# Nanobody mutations against a bacterial VOC domain-containing protein

The target is a bacterial VOC domain-containing protein.

Target sequence: MRRTADALADVQGPPYNAPPGDRPLPTPTIPLEEPHMELGAFSVSLTVKDLEASRRFYETLGFMPFAGDQAQGWLILKNGAHVIGLFQGMFERNMLTFNPGWDQNAQPVGAFTDVRELQRRLKARGVPLVSEADESTTGPASFVVVDPDGNPILVDQHV

Starting nanobody, numbered sequentially along the chain: QVQLVESGGGLVQAGGSLKVSCAASGRTSSIQVTAWFRQAPGKEREFVSGISVLDMTQYADSVKGRFTISRDNTKNTVSLQMDSLKPEDTAVYYCAARNSVGFNFRGEEDYDYWGQGTQVTVSS

The two are predicted to dock like this:
Amino acid sequence: MRRTADALADVQGPPYNAPPGDRPLPTPTIPLEEPHMELGAFSVSLTVKDLEASRRFYETLGFMPFAGDQAQGWLILKNGAHVIGLFQGMFERNMLTFNPGWDQNAQPVGAFTDVRELQRRLKARGVPLVSEADESTTGPASFVVVDPDGNPILVDQHV
Amino acid sequence: QVQLVESGGGLVQAGGSLKVSCAASGRTSSIQVTAWFRQAPGKEREFVSGISVLDMTQYADSVKGRFTISRDNTKNTVSLQMDSLKPEDTAVYYCAARNSVGFNFRGEEDYDYWGQGTQVTVSS
């Protein structure tokens, strides 16, 4: 019998569960100046070979169609707060997608960190971008970064 | 600002090939998707193909297998290679670009910049 809870605790970097009493907890330091990186709605965009077969598979996991156009080769599926996109023949690599200004139901939120501000913070931290939002504009824009392993991350603001 | 200039249109016989190109200038680093639309006389403008900075591509069903979109970042150009041309491909071909990626390239209202178009005529 596998112990799934133990594996999840290790992956998530959970609260420290070391034996009590041997070391004092570290004294809190002055908080970092940089604000929390608020990225907006989240989804995983998956490349698929057979959209119909993949749709049926994810429906068995409780996902349901939310947006898209299957006849045109793409669907967005939801299971509660979990959002995935299925894309047939459109790109070679899966990607992480964030939408500043949206909640997980693609509804506008009131206060959010603009994509251009997120971009500025990443540049200040020395993160190279594959493409950049135009900082002279407002409203919809996006940028793309790649993590150290080459996984693409799209930050795509629609509001 | 971004400016888009199409080139490469002309007259070609059915079954032939033609390559149209879209050269971008200005703040080209902000372009996330470039697409081709076309408009035949008396018809609505329709999506032909699009490509993103992540090399995502989309094609209208009517051109799949015959047209190939590609981009050259060093020259800020996006090209559409059109093979096996048919008379129904006759149209003005427009280059369009936008600042957001998204996953639906087909909506012409999502594009921020447009070229003036180049005529492609396919004779029978």

All structures and effects described here came from computation, and none was measured experimentally.

## Round 1: D55W

Asp55, in the nanobody's CDR2, only grazed the target's Met90. Replacing it with tryptophan was predicted to be deleterious. The mutant could not be placed reliably on the target, so its contacts offered no explanation. A large indole may simply have been hard to accommodate in this loop.

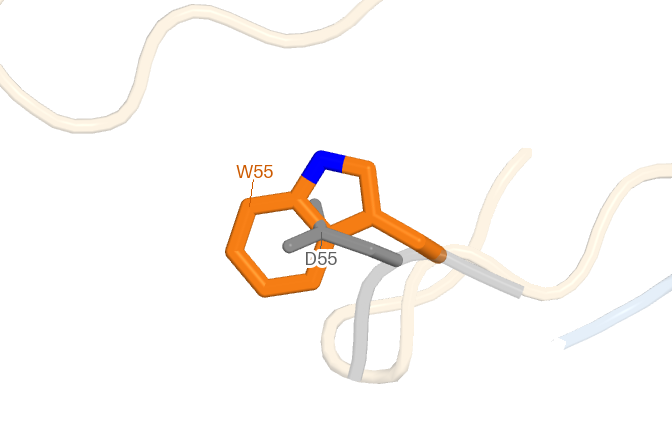
D55W, with no target residue near enough to draw; close-ups show the old side chain in gray, the new one in orange and target residues in blue. Throughout, dashed lines are the polar contacts of just the one model drawn; only those that persist from model to model count as bonds in the text.

## Round 2: V101F

In CDR3, Val101 lay against the target's Leu154 and hydrogen-bonded through its backbone to Ser142 and Asp156. Phenylalanine here was predicted to be neutral, so the starting design remained the incumbent.

The ring reached the target's Val144 as well as Leu154, and the bond to Ser142 survived. However, the bond to Asp156 disappeared, as did one between the nanobody's Thr57 and the target's Met90. Extra hydrophobic contact and lost hydrogen bonds may have roughly cancelled.

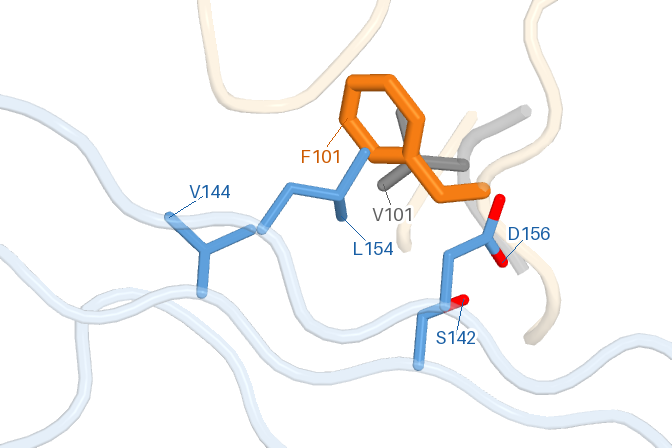
V101F with target residues Ser142, Val144, Leu154 and Asp156.

## Round 3: F103P

The ring of Phe103, also in CDR3, rested against the target's Trp74, Phe87 and Thr97. With proline in its place, the modelled interface deteriorated, and no dependable binding arrangement emerged. Proline removes the aromatic surface and also constrains the backbone, and either could have been responsible.

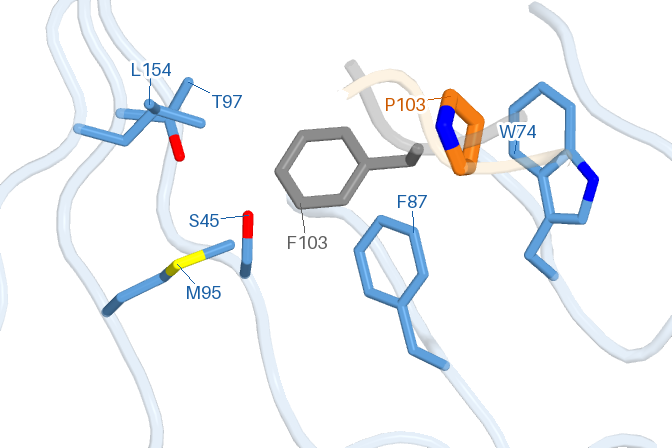
F103P among the target's Ser45, Trp74, Phe87, Met95, Thr97 and Leu154.

## Round 4: N99F

Asn99 in CDR3 made a backbone-to-backbone hydrogen bond with the target's Ser142. The mutation to phenylalanine was predicted to be deleterious. The position of the mutant on the target was too uncertain to interpret, although a bulky, nonpolar ring could plausibly have fitted poorly near the target's Asp134.

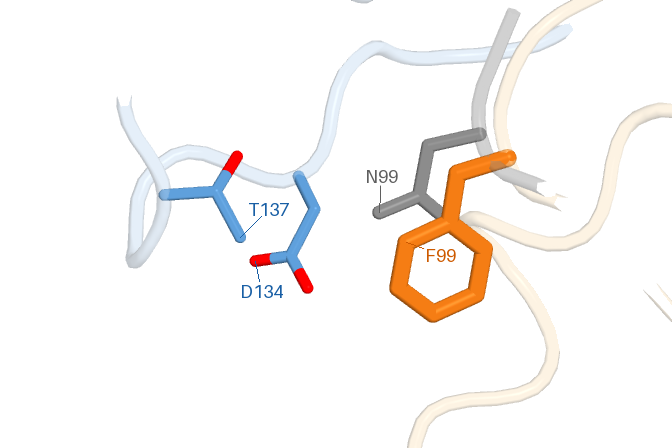
N99F beside the target's Asp134 and Thr137.

## Round 5: S30T

Ser30 in CDR1 touched the target's Asp134. Changing it to threonine left the modelled interface about as good as the incumbent's, and the mutation was not kept.

Thr30 held the same contact, as might be expected from adding just a methyl group. The nanobody's Ser29 and Asn99 gained hydrogen bonds to the backbone of the target's Glu132, with no evident overall benefit.

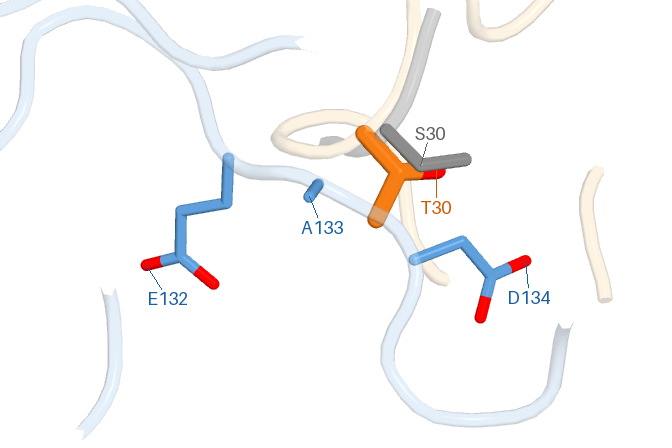
S30T next to target residues Glu132, Ala133 and Asp134.

## Round 6: N99L

This round put leucine in place of Asn99, whose backbone was paired with the target's Ser142. The predicted effect was neutral.

Leu99 preserved that backbone bond, suggesting that the asparagine amide was dispensable. Elsewhere, the nanobody's Ser29 again bonded to the target's Glu132, while its Asn104 lost contact with Trp74.

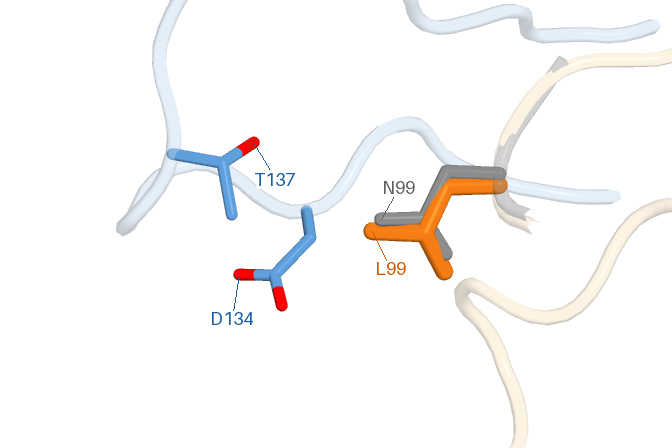
N99L with the target's Asp134 and Thr137.

## Round 7: T57I

Thr57 in CDR2 shared a main-chain hydrogen bond with the target's Met90. Isoleucine was predicted to be neutral, and the incumbent stayed.

Ile57 made the same bond, probably because it required only the backbone and both side chains have a similar beta-branched shape. The bond from the nanobody's Ser29 to the target's Glu132 appeared here too, so it was evidently not specific to any one mutation.

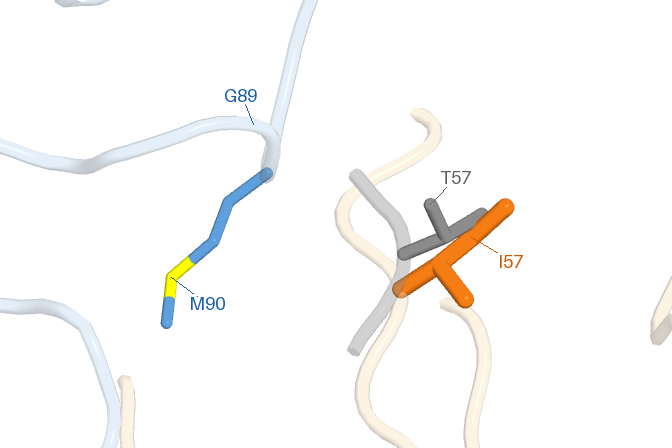
T57I alongside the target's Gly89 and Met90.

## Round 8: N99H

Histidine was next to replace Asn99, the backbone partner of the target's Ser142. The modelled interface neither improved nor deteriorated appreciably.

His99 gave up that bond and leaned against the target's Asp134 instead. Position 99 therefore seemed to tolerate leucine and histidine without gaining from either, while the somewhat larger phenylalanine may have exceeded the available room.

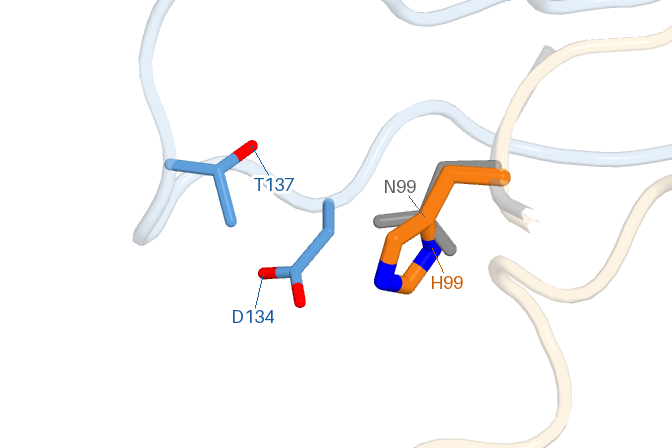
N99H near Asp134 and Thr137 of the target.

## Round 9: L54P

Leu54 in CDR2 nestled against the target's Met95 and Val144. Proline at this position was predicted to be deleterious, and the complex could no longer be modelled with confidence. The shorter side chain probably could not cover that hydrophobic patch, and its ring may also have distorted the loop.

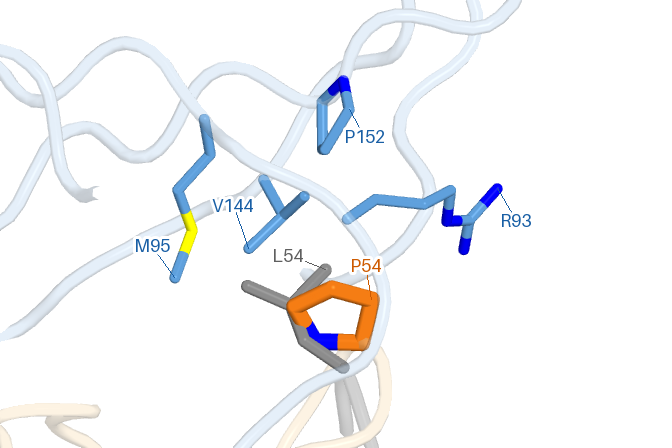
L54P with target residues Arg93, Met95, Val144 and Pro152.

## Round 10: N104D

Asn104 in CDR3 sat against the target's Trp74. When it became aspartate, the modelled interface improved, and this design became the incumbent.

The local contacts did not explain the gain: Asp104 still touched Trp74 and now lay close to the like-charged Asp69 of the target. The nanobody's Arg106 also lost its hydrogen bond to Gln72. On the other hand, its Met56 gained contact with the target's Met90, and its Ser29 and Asn99 bonded to the backbones of Glu132 and Asp134, respectively. The benefit may have come from a small resettling of the loops.

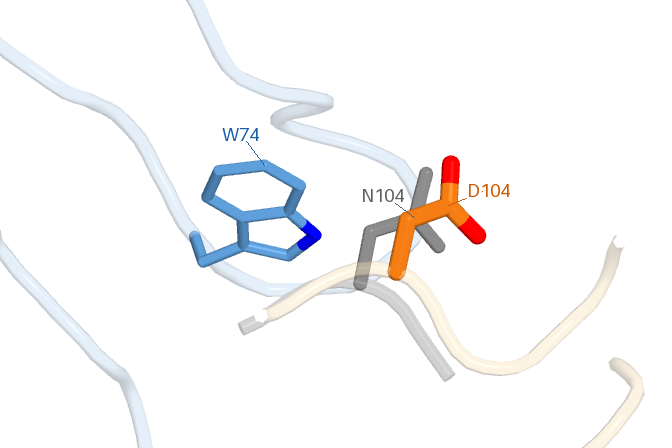
N104D beside the target's Trp74.

## Round 11: F103P

Proline was tried at position 103 again, now with N104D present. In this incumbent, Phe103 contacted the target's Trp74, Phe87, Met95 and Leu154, and made a backbone hydrogen bond to Trp74.

The mutation was predicted to be strongly deleterious. Once more there was no trustworthy pose to inspect, but failure in both backgrounds suggested that the phenylalanine was an anchor.

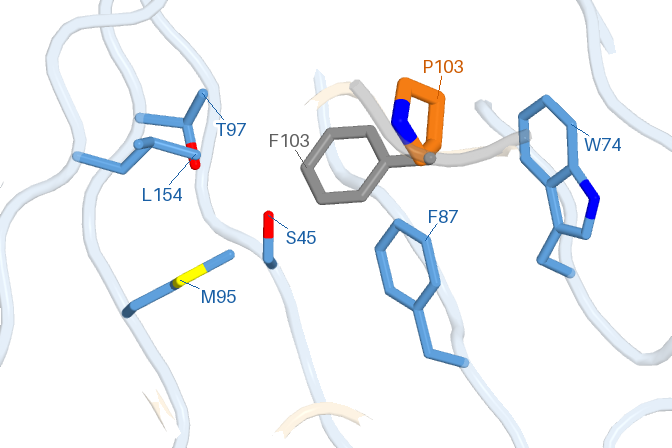
F103P in the N104D background, with the target's Ser45, Trp74, Phe87, Met95, Thr97 and Leu154.

## Round 12: M56D

Met56 in CDR2 lay against the target's Met90 and Phe91, with a main-chain hydrogen bond to Met90. Aspartate was predicted to be beneficial, making N104D/M56D the incumbent.

The nanobody settled into a somewhat different orientation. Asp56 still touched Phe91 and now hydrogen-bonded to the backbone of the target's Glu92. A carboxylate is a good acceptor for a loop's exposed backbone NH, which may explain its advantage over methionine.

The movement could also have contributed. The nanobody's Ser29 and Ser30 made new contacts with the target's Glu132, and Val53 reached Val130. Meanwhile, its Gln32 lost a bond to Glu132 and its Leu54 moved off Met95.

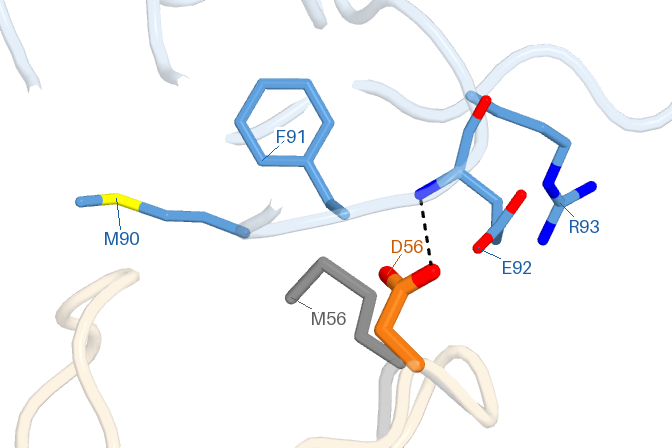
M56D, with the old binder laid onto the new pose, beside the target's Met90, Phe91, Glu92 and Arg93.

## Round 13: V101F

Phenylalanine was tested again at position 101, where the nanobody's valine now touched the target's Ser142, Leu154 and Asp156. The modelled interface improved, and N104D/M56D/V101F took over as the incumbent.

Phe101 spanned the target's Met95, Val144 and Leu154. The nanobody's Leu54 also returned to Met95, and Gln32 recovered its bond to the Glu132 backbone. In round 2, the same mutation had been neutral and the ring had not reached Met95. The altered pose probably let it cover the hydrophobic patch more fully, showing how a mutation's value can depend on its background.

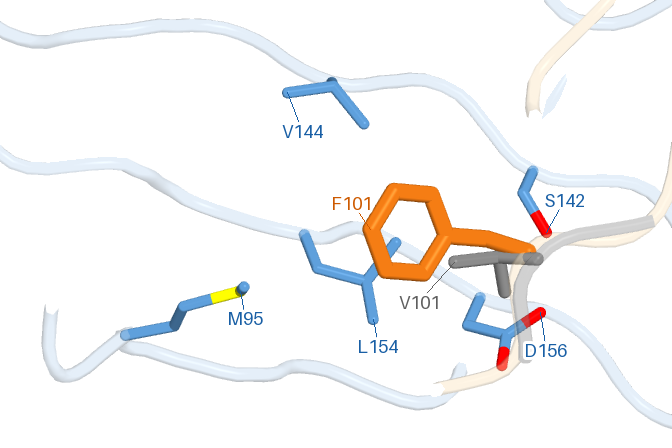
V101F with the target's Met95, Ser142, Val144, Leu154 and Asp156.

## Round 14: S52N

Ser52 in CDR2 had no persistent contact with the target. Asparagine there was predicted to be deleterious and was dropped.

Asn52 did not engage the target either, but other contacts changed. The nanobody's Leu54 and Phe101 both lost the target's Met95, and Gln58 lost its bond to the Met90 backbone, although Val53 gained contact with Val144. The larger side chain may have disturbed the loop that positioned these contacts.

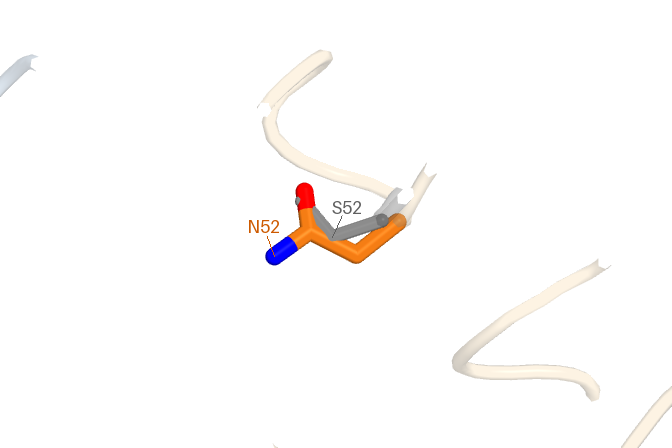
S52N, with no target residue close enough to be shown.

## Round 15: F103E

By now, the nanobody's Phe103 was surrounded by the target's Ser45, Phe87, Met90, Phe91, Met95 and Leu154. With glutamate substituted, the modelled interface deteriorated sharply.

Glu103 retained contact only with Phe87 and Phe91, and its charge came close to the target's Asp156. Burying a carboxylate in a largely nonpolar pocket beside another acid was probably costly. Together with the proline results, this pointed to a need for a large hydrophobic side chain.

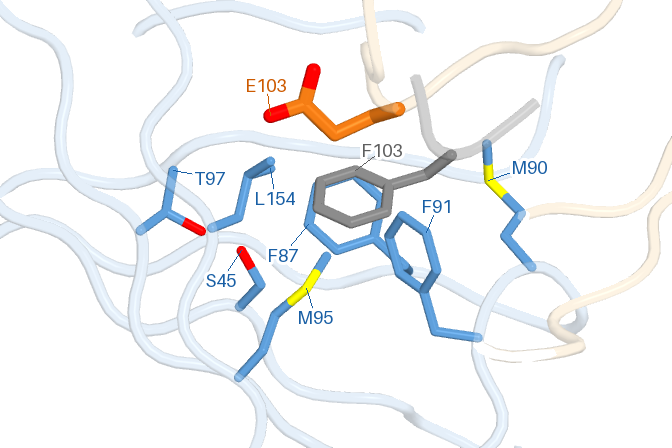
F103E amid target residues Ser45, Phe87, Met90, Phe91, Met95, Thr97 and Leu154.

## Round 16: G107E

Gly107 in CDR3 made no lasting contact with the target. Glutamate was predicted to be neutral and was not carried forward. It only brushed the target's Gln72, and probably sat too far toward the rim to matter.

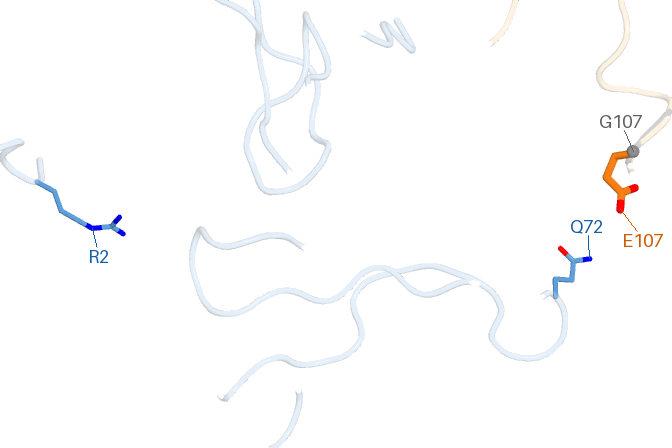
G107E with the target's Arg2 and Gln72.

## Round 17: F101Q

The nanobody's Phe101, which covered the target's Met95, Val144 and Leu154, was changed to glutamine. A strongly deleterious effect was predicted.

Gln101 touched only Leu154, and the nanobody's Leu54 lost Met95 as well. A flexible, polar amide was probably a poor match for a patch that had accepted valine and, in this pose, preferred phenylalanine.

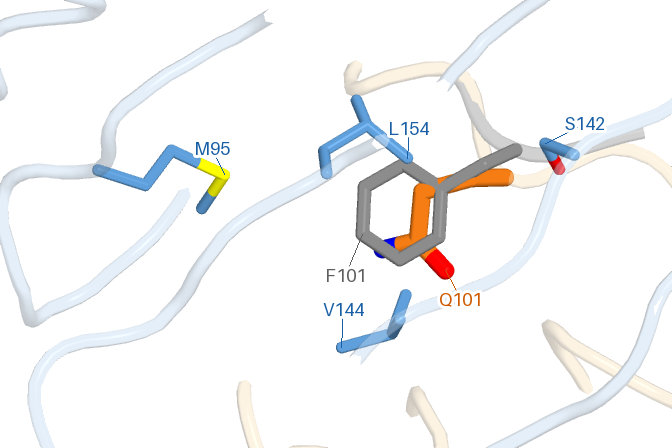
F101Q against the target's Met95, Ser142, Val144 and Leu154.

## Round 18: D56F

The nanobody's Asp56 touched the target's Phe91 and hydrogen-bonded to the Glu92 backbone. Exchanging it for phenylalanine made the modelled interface deteriorate greatly.

Phe56 contacted Phe91 and Met95 but could not supply the hydrogen bond. The nanobody's Phe103 also lost contact with the target's Met90 and Leu154, so the new ring may have displaced the anchor. Both nonpolar residues seen at position 56, methionine and phenylalanine, fared worse than aspartate.

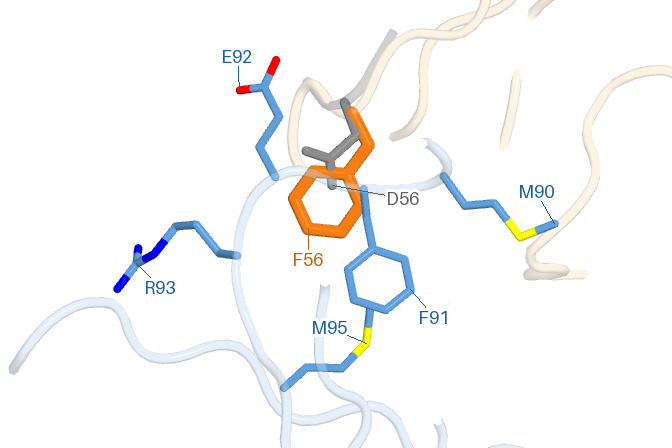
D56F with target residues Met90, Phe91, Glu92, Arg93 and Met95.

## The final design

The best design overall was M56D/V101F/N104D. Its modelled interface was greatly improved over the start and was predicted with confidence.

Final sequence: QVQLVESGGGLVQAGGSLKVSCAASGRTSSIQVTAWFRQAPGKEREFVSGISVLDDTQYADSVKGRFTISRDNTKNTVSLQMDSLKPEDTAVYYCAARNSFGFDFRGEEDYDYWGQGTQVTVSS

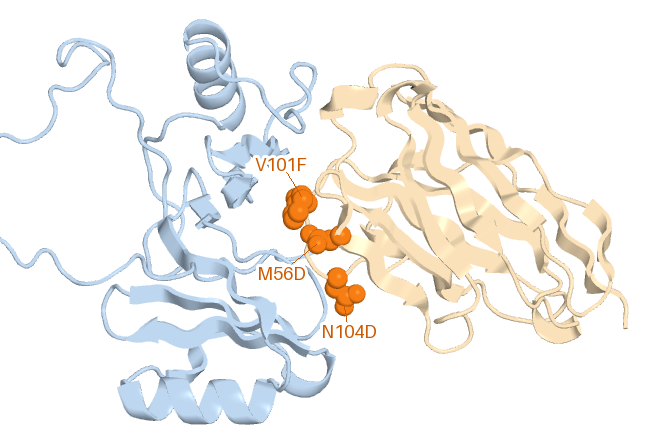
The final complex, with the target in pale blue, the nanobody in pale orange and the side chains that differ from the start as orange spheres.

## What this target wants from a binder

The predictions favored a hydrophobic core built from three nanobody residues. Phe103 filled the pocket lined by the target's Ser45, Phe87, Met90, Phe91, Met95 and Leu154. Phe101 covered Met95, Val144 and Leu154, and Leu54 lay against Met95, Val144 and Pro152. These positions appeared to need substantial nonpolar side chains, although the advantage of an aromatic at 101 depended on the background.

Around that core, the models favored polar contacts. Position 56 did best with a short hydrogen-bond acceptor facing the target's Glu92 backbone, while the nanobody's Gln58 bonded to the Met90 backbone. In CDR1, Arg27 formed a salt bridge with the target's Asp134, and Ser29 and Gln32 hydrogen-bonded to Glu132, though these three were never mutated. Aspartate was preferred to asparagine at 104, where it ended up against the target's Met90, for reasons that remained unclear.

The predictions argued against proline at 54 or 103, glutamine at 101, glutamate at 103, and bulky aromatics at 55, 56 or 99. They also favored leaving Ser52 small, even though it stayed clear of the target. The mutations tried at 30, 57 and 107 made little predicted difference.